Engineer: The target is a hemerythrin-like metal-binding domain protein from Burkholderiales.

Target sequence: MAANSEENFTWSDRFLIGHEAMDATHREFVDIVGAMLSAPDRELGRLLDTFADHAERHFEEERKSMLATDFPAAQCHIDEHSAVLASVHEVRALMAAGGNEATCRALARELSRWFSGHADYMDASLAQWLVKKRTGGIPVVLRRSKSPDAPVEPAQH

Starting minibinder: MDDDDDDFFVRRIRKRFDDLKERTLRRYVEIFEKLPEEADDDDEDVEFYIEQFKGIKKLLKEYLR

Predicted complex (target, then binder):
Amino acid sequence: MAANSEENFTWSDRFLIGHEAMDATHREFVDIVGAMLSAPDRELGRLLDTFADHAERHFEEERKSMLATDFPAAQCHIDEHSAVLASVHEVRALMAAGGNEATCRALARELSRWFSGHADYMDASLAQWLVKKRTGGIPVVLRRSKSPDAPVEPAQH
Amino acid sequence: MDDDDDDFFVRRIRKRFDDLKERTLRRYVEIFEKLPEEADDDDEDVEFYIEQFKGIKKLLKEYLR
């Protein structure tokens, strides 16, 4: 029986950045990557496919938000997402050809190390920007006016 | 697990993520350092850029330690 000690990439409040939709998506990333770190080899292909699907959706939603609000670092953020996805797809292709579970585990370890920094530094910056622009879930379906329900104007007393 | 962690694909993945982190932090510093100089009179966005630059520069210092 394998040891029950956790391989310790598990969700906790230390990952919260304060944006509800991003925090939910980030929890999914942590859950899938955590499972990849501890899963038997026979499950890695399925978990990697699940991760790729979730990452593509999450990165696409962030891309849309960044471009819709003219986030200053949008292209840099998008380029990082693309580079991560390129590595994911390369490992998927290796595993589809057979073997390469060690490479898939290496990818999972790098994803776990990458995620904390990406979330703390890049996604938190985006989340603060989206709150400031008040585009967090409504702007496209609403009015064309920019933040009519924002704190009206900074009172300057 | 391979006897040496020097499997070609394992090393390739590790290097890609190392390079990505450094490159991204440098690009972020460049972006946010210059935005206050280019911004219009809309001061709310200027304050956001200044705060982001301070935070990112601090993180780059931590990375380089």

Analyst: Every structure and binding outcome here is a computed prediction, not an experimental measurement.

Engineer: What does I13M/D42S/L59A do to the starting binder?

Analyst: It is predicted to bind more weakly. Binder Ile13 sits against target Val91, Leu107 and Glu110; methionine keeps Leu107 but trades the others for Ala106, and the pose shifts. Binder position 42 stays off the target, while Ala59 still meets target Tyr121. No single substitution can be blamed, and the start remains the working design.

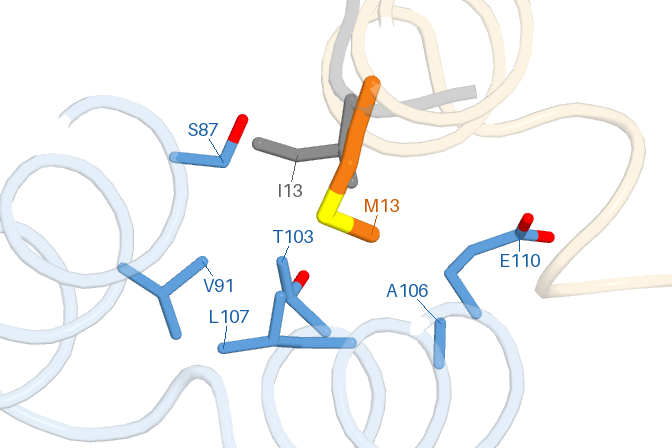
I13M near target Val91, Leu107 and Glu110, with the old side chain gray, the new orange and target residues blue. These views use one predicted model apiece and draw its polar contacts as dashes; the description keeps to bonds found in a majority of the models.

Engineer: And R14K/R27S/Y28L?

Analyst: Predicted binding is about the same, so nothing carries forward. Binder Lys14 only grazes target Glu110, Ser27 loses arginine's salt bridge to target Asp79, and Leu28 retains only target Cys76, without tyrosine's hydrogen bond to His77. Small gains elsewhere may compensate, but the contacts don't readily explain the tie.

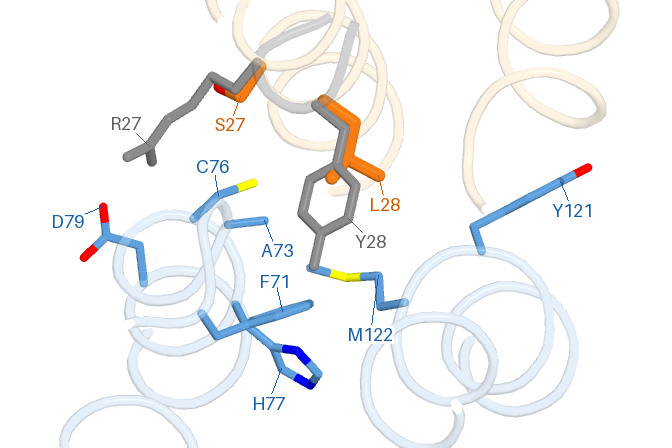
Y28L and R27S near target Cys76, His77 and Asp79.

Engineer: How about R14K/F17L/L59R?

Analyst: This design is predicted to bind far more weakly. Binder Phe17, in the first helix, fills a largely hydrophobic patch of target Val84, Leu107, Glu110, Leu111 and Trp114; the smaller leucine merely brushes Glu110. That lost packing is the likeliest cause, although binder Lys14 also lies near the like-charged target Arg113. Binder Arg59 gains a salt bridge to target Asp120, without rescuing the design.

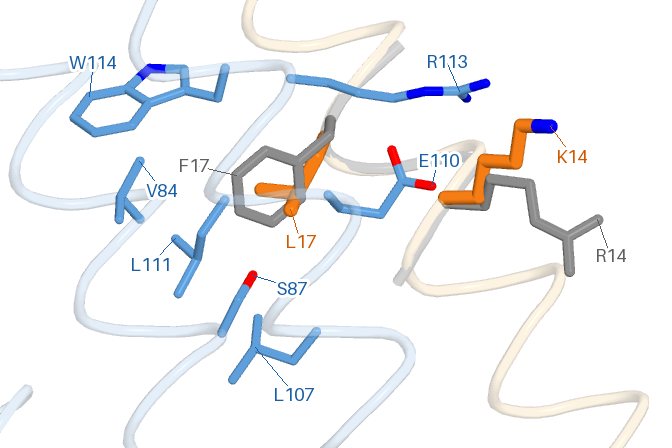
F17L and R14K near target Leu107, Glu110, Arg113 and Trp114.

Engineer: What happens with L20V/F32L/L59A?

Analyst: Binding is expected to weaken. Binder Val20 keeps target Glu80 but no longer reaches Ala83. Binder Phe32 rests on the target's Phe71, Pro72 and Ala73 loop, which leucine leaves. Ala59 stays on target Tyr121. Shrinking the first two side chains plausibly costs more than new second-helix contacts repay.

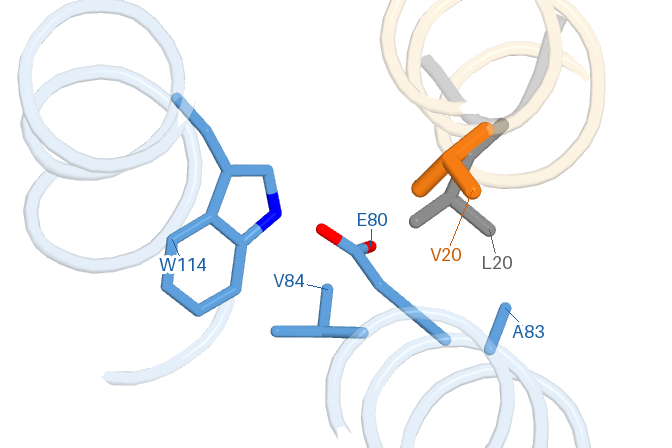
L20V near target Glu80 and Ala83.

Engineer: What about D5P/I13M?

Analyst: The prediction is essentially unchanged, and the start stays in place. Binder position 5 has no steady contact either way. Met13 gives up target Val91 but holds Leu107 and Glu110, suggesting that another hydrophobic side chain can serve there.

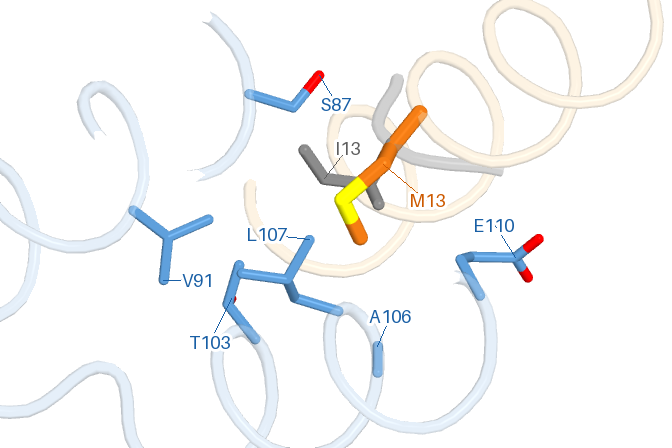
I13M near target Val91, Leu107 and Glu110.

Engineer: And R14N/F32K?

Analyst: It is predicted to bind more weakly. The short binder Asn14 hardly reaches target Glu110, Lys32 abandons the loop around target Pro72, and binder Tyr28 loses its hydrogen bond to target His77. As with leucine, replacing Phe32 forfeits the loop, which probably suits a broad, flat ring.

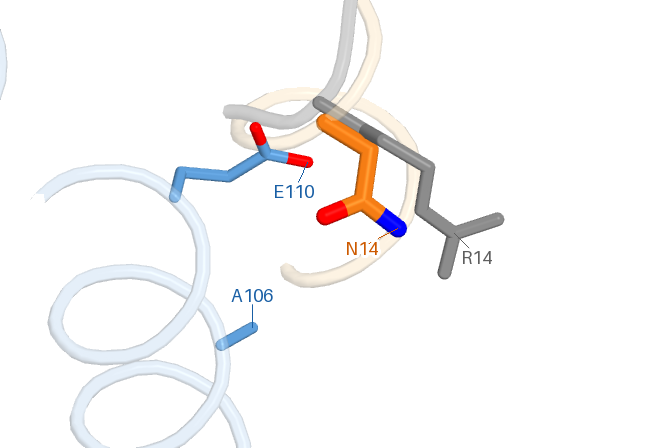
R14N near target Ala106 and Glu110.

Engineer: Where does L20F/Y28D/Y49A land?

Analyst: Predicted binding is far weaker, with no reliable pose from which to read new contacts. Originally, binder Leu20 meets target Glu80 and Ala83, Tyr28 lies across target Ala73, Cys76 and Met122, and Tyr49 touches target Pro72 and Trp129. Crowding, a charge on a nonpolar surface or lost aromatic packing could each contribute.

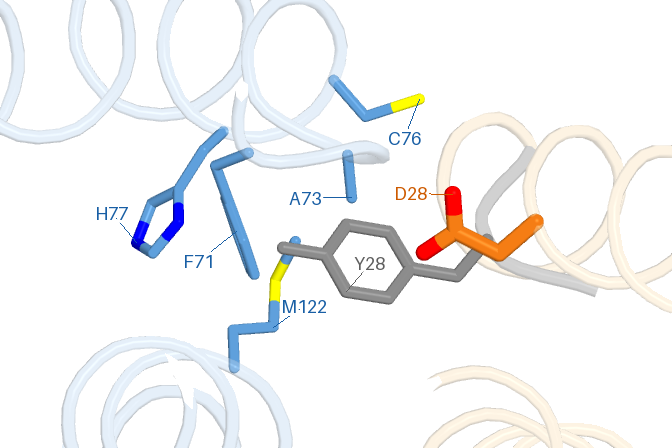
Y28D near target Cys76, His77 and Met122.

Engineer: What does D2P/V10G/K21Y do?

Analyst: It is predicted to bind more tightly and becomes the working design. Binder Lys21 has no steady partner, whereas tyrosine settles against target Gly117, whose lack of a side chain may leave room for a ring. Binder Pro2 makes no contact, and Gly10 nearly loses target Ala106. Elsewhere, binder Arg16 gains a hydrogen bond to target Ser87, and Asp18 a salt bridge to target Arg113. Tyr21 is a plausible contributor, though not isolated.

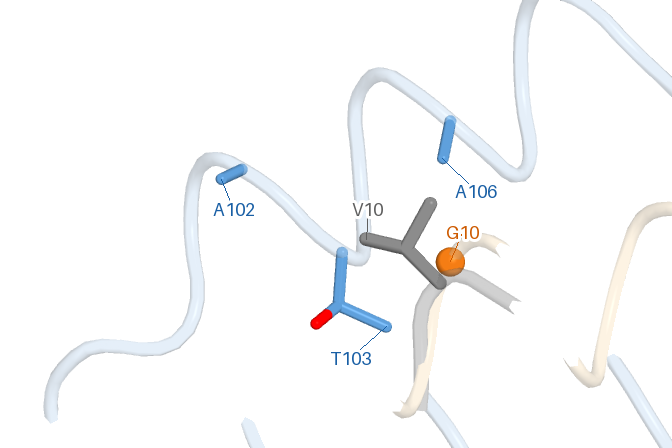
V10G near target Ala106.

Engineer: On that background, what about F9P/I13L/I56V?

Analyst: Predicted binding holds about level, so none is kept. Binder Pro9 retains little of phenylalanine's contact with target Thr103. Leu13 holds target Leu107 while trading Glu110 for Ala106. Val56 still touches target Tyr121, without the earlier backbone hydrogen bond. These conservative or peripheral losses seem tolerable.

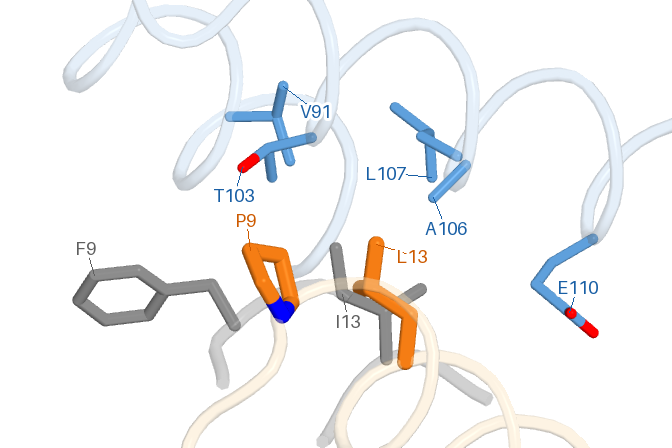
I13L and F9P near target Thr103, Ala106 and Leu107.

Engineer: And Y28F/I31F/I56T?

Analyst: The design is predicted to bind much more weakly. Binder Phe28 keeps tyrosine's packing but lacks the hydroxyl for target His77. Phe31 meets the same target Pro72 and Ala73 as isoleucine, and the more polar Thr56 touches target Tyr121 without the backbone hydrogen bond. Earlier designs lose each bond with no predicted penalty, so the contacts don't explain a drop this large.

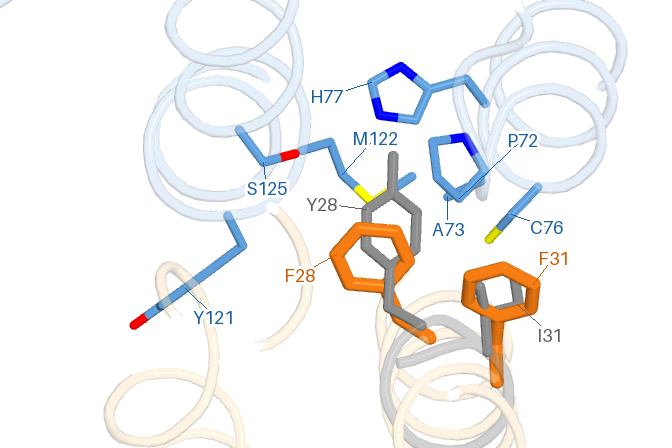
Y28F and I31F near target Pro72, Ala73 and His77.

Engineer: How does D42S/L59A fare?

Analyst: Tighter binding is predicted, making this the working design. Binder Ser42, in the loop, stays off the target, and the smaller Ala59 still touches target Tyr121. Binder Gln52 and Ile56 lose backbone hydrogen bonds to that tyrosine, but Tyr21 gains target Trp114 and Met122, and Phe32 picks up target Phe71. The binder may simply seat better. This pair also appears in the first design, with I13M and a weaker prediction, so context seems to matter.

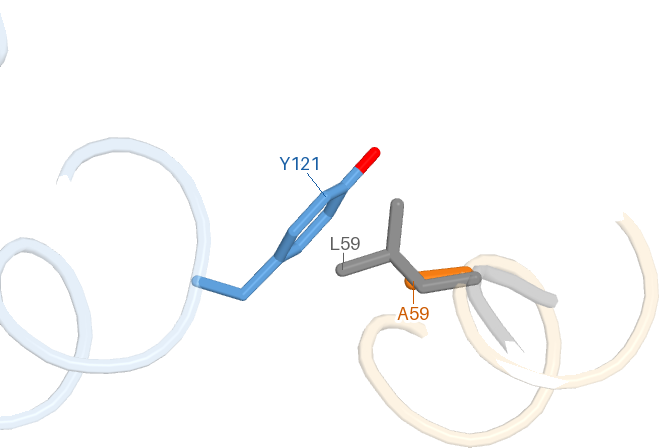
L59A beside target Tyr121.

Engineer: What about R14E/Y28N/F48P?

Analyst: Predicted binding falls sharply, and the pose moves. Binder Glu14 puts a negative charge beside target Glu110, and Asn28 retains only target Met122. Binder Phe48 spans target Phe71, Gln128, Trp129 and Lys132, whereas proline just skims Gln128 and may distort the second helix. Any of these could hurt.

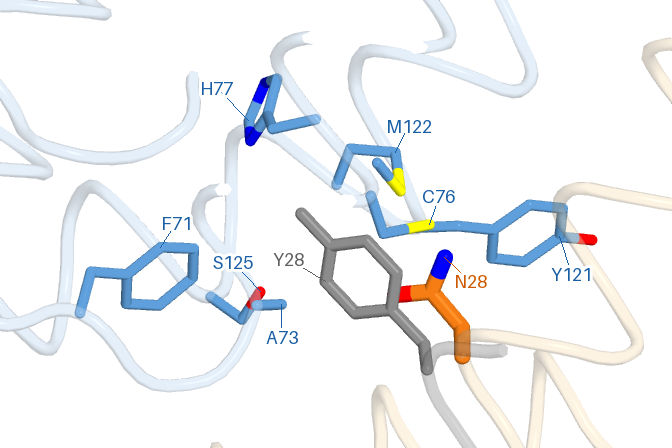
Y28N near target Cys76, His77 and Met122.

Engineer: And I13Q/R14Y?

Analyst: This one is predicted to bind far more weakly. The polar binder Gln13 loses target Leu107 and Glu110. Tyr14 lies against target Ala106 and Glu110, but has no positive charge to offer the glutamate. Isoleucine, leucine and methionine all hold Leu107, so losing that hydrophobic contact is a likely cause.

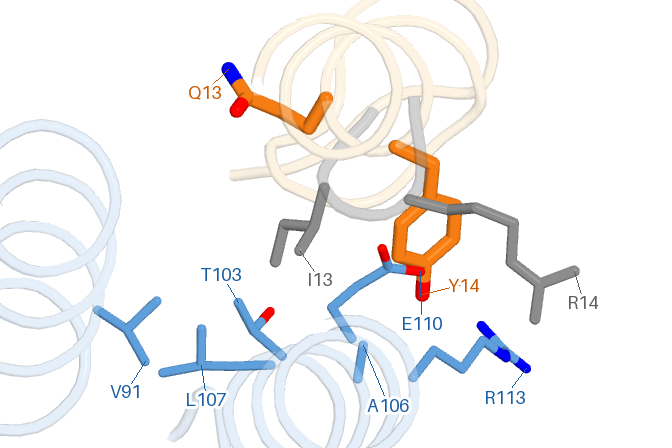
R14Y and I13Q near target Leu107 and Glu110.

Engineer: What comes of Y21F/T24V/L35A?

Analyst: Weaker binding is predicted. Binder Phe21 keeps target Gly117 and Met122 but loses Trp114. Val24 adds target Cys76, yet has no hydroxyl to offer beside Glu80, and Ala35 is too short for target Pro72. Binder Arg27 also loses its salt bridge to target Asp79. Several small losses may add up.

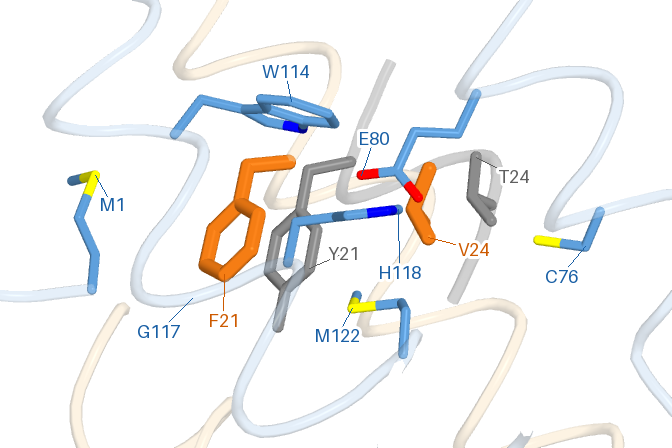
Y21F and T24V near target Glu80, Trp114, Gly117 and Met122.

Engineer: How about I13M/P36A/I56F?

Analyst: It is predicted to bind more tightly and takes over as the working design. Binder Ile56 only grazes target Tyr121, while phenylalanine covers Tyr121, Met122 and Ser125. Met13 keeps isoleucine's partners. Ala36 makes no contact, though alanine generally suits a helix better than proline. The larger ring at 56 is the clearest candidate, apparently outweighing contacts lost by binder Phe17, Tyr21 and Phe32, but it isn't tested alone.

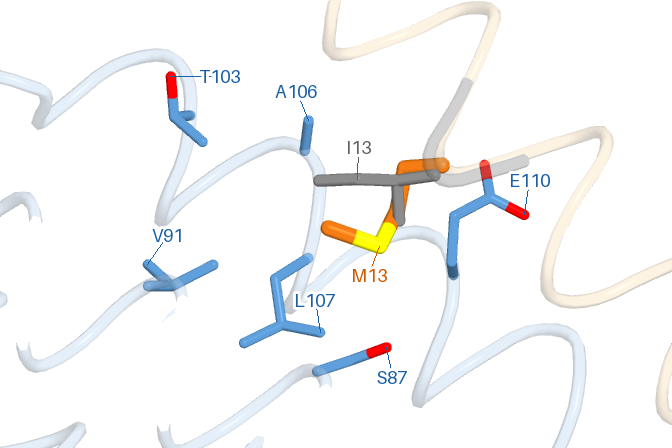
I13M near target Leu107 and Glu110.

Engineer: And D3N/D5P/F9I?

Analyst: There is no real change in predicted binding, so these are not adopted. Binder positions 3 and 5 stay off the target, and Ile9 touches target Thr103 just as phenylalanine does. That edge seems not to need a ring.

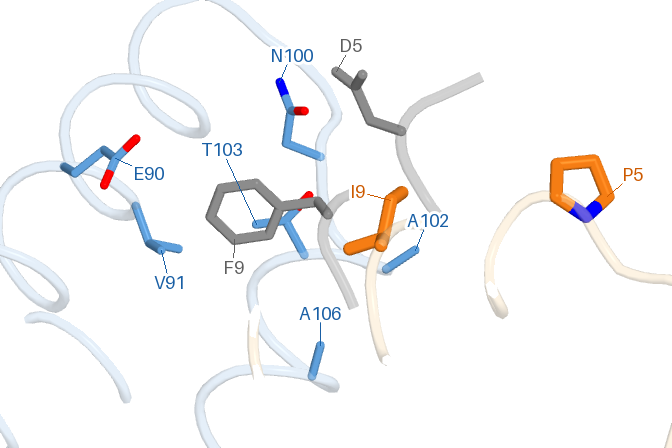
F9I and D5P near target Thr103.

Engineer: What about D3N/D5P alone?

Analyst: Predicted binding stays about the same, and the working design stands. Neither binder position has a steady target contact before or after, which probably explains the indifference.

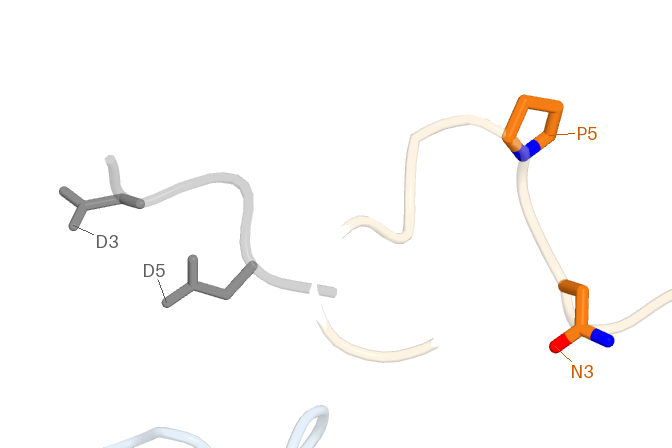
D5P and D3N, with the old binder laid onto the new pose and no target residue close enough to draw.

Engineer: Which design is best overall?

Analyst: The one carrying D2P/V10G/I13M/K21Y/P36A/D42S/I56F/L59A. It has a confidently modelled interface and is predicted to bind far more tightly than the start.

Final sequence: MPDDDDDFFGRRMRKRFDDLYERTLRRYVEIFEKLAEEADDSDEDVEFYIEQFKGFKKALKEYLR

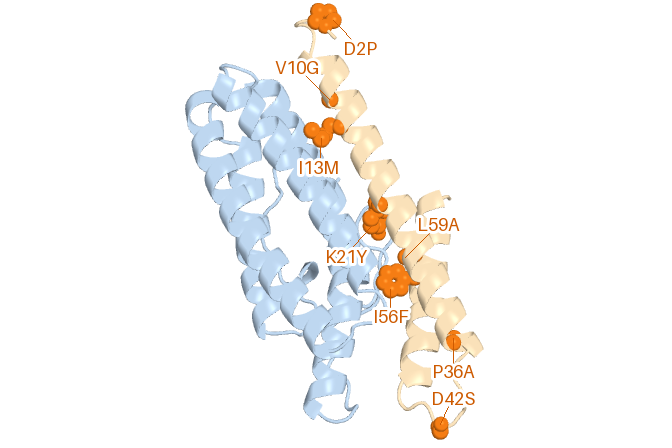
The final complex, with the target pale blue, the binder pale orange and side chains that differ from the start as orange spheres.

Engineer: What does this target want from a binder?

Analyst: The predictions favor broad hydrophobic and aromatic packing, though substitutions come in groups, so individual roles are inferred. On the binder's first helix, that means a nonpolar residue at 13 against target Leu107, Phe17 against target Leu111 and Trp114, and Tyr21 over target Gly117 and Met122. Binder Leu20 and Thr24 meet target Glu80, while Tyr28, Ile31, Phe32 and Leu35 cover the stretch from target Pro72 to His77. On the second helix, they favor Phe48 against target Trp129 and Phe56 across target Tyr121, Met122 and Ser125, with alanine sufficient at 59.

Polar contacts frame this packing. Binder Arg14, Arg16 and Arg27 pair with target Glu110, Glu90 and Asp79, respectively. Binder Asp45 pairs with target Lys132 and Lys133, and Gln52 hydrogen-bonds to target Ser125 and Gln128.

Binder positions 3, 5 and 9 appear permissive. The predictions argue against shrinking binder Phe17 or Phe32, small polar residues at 13 or 28, proline at 48, and a negative charge facing target Glu110.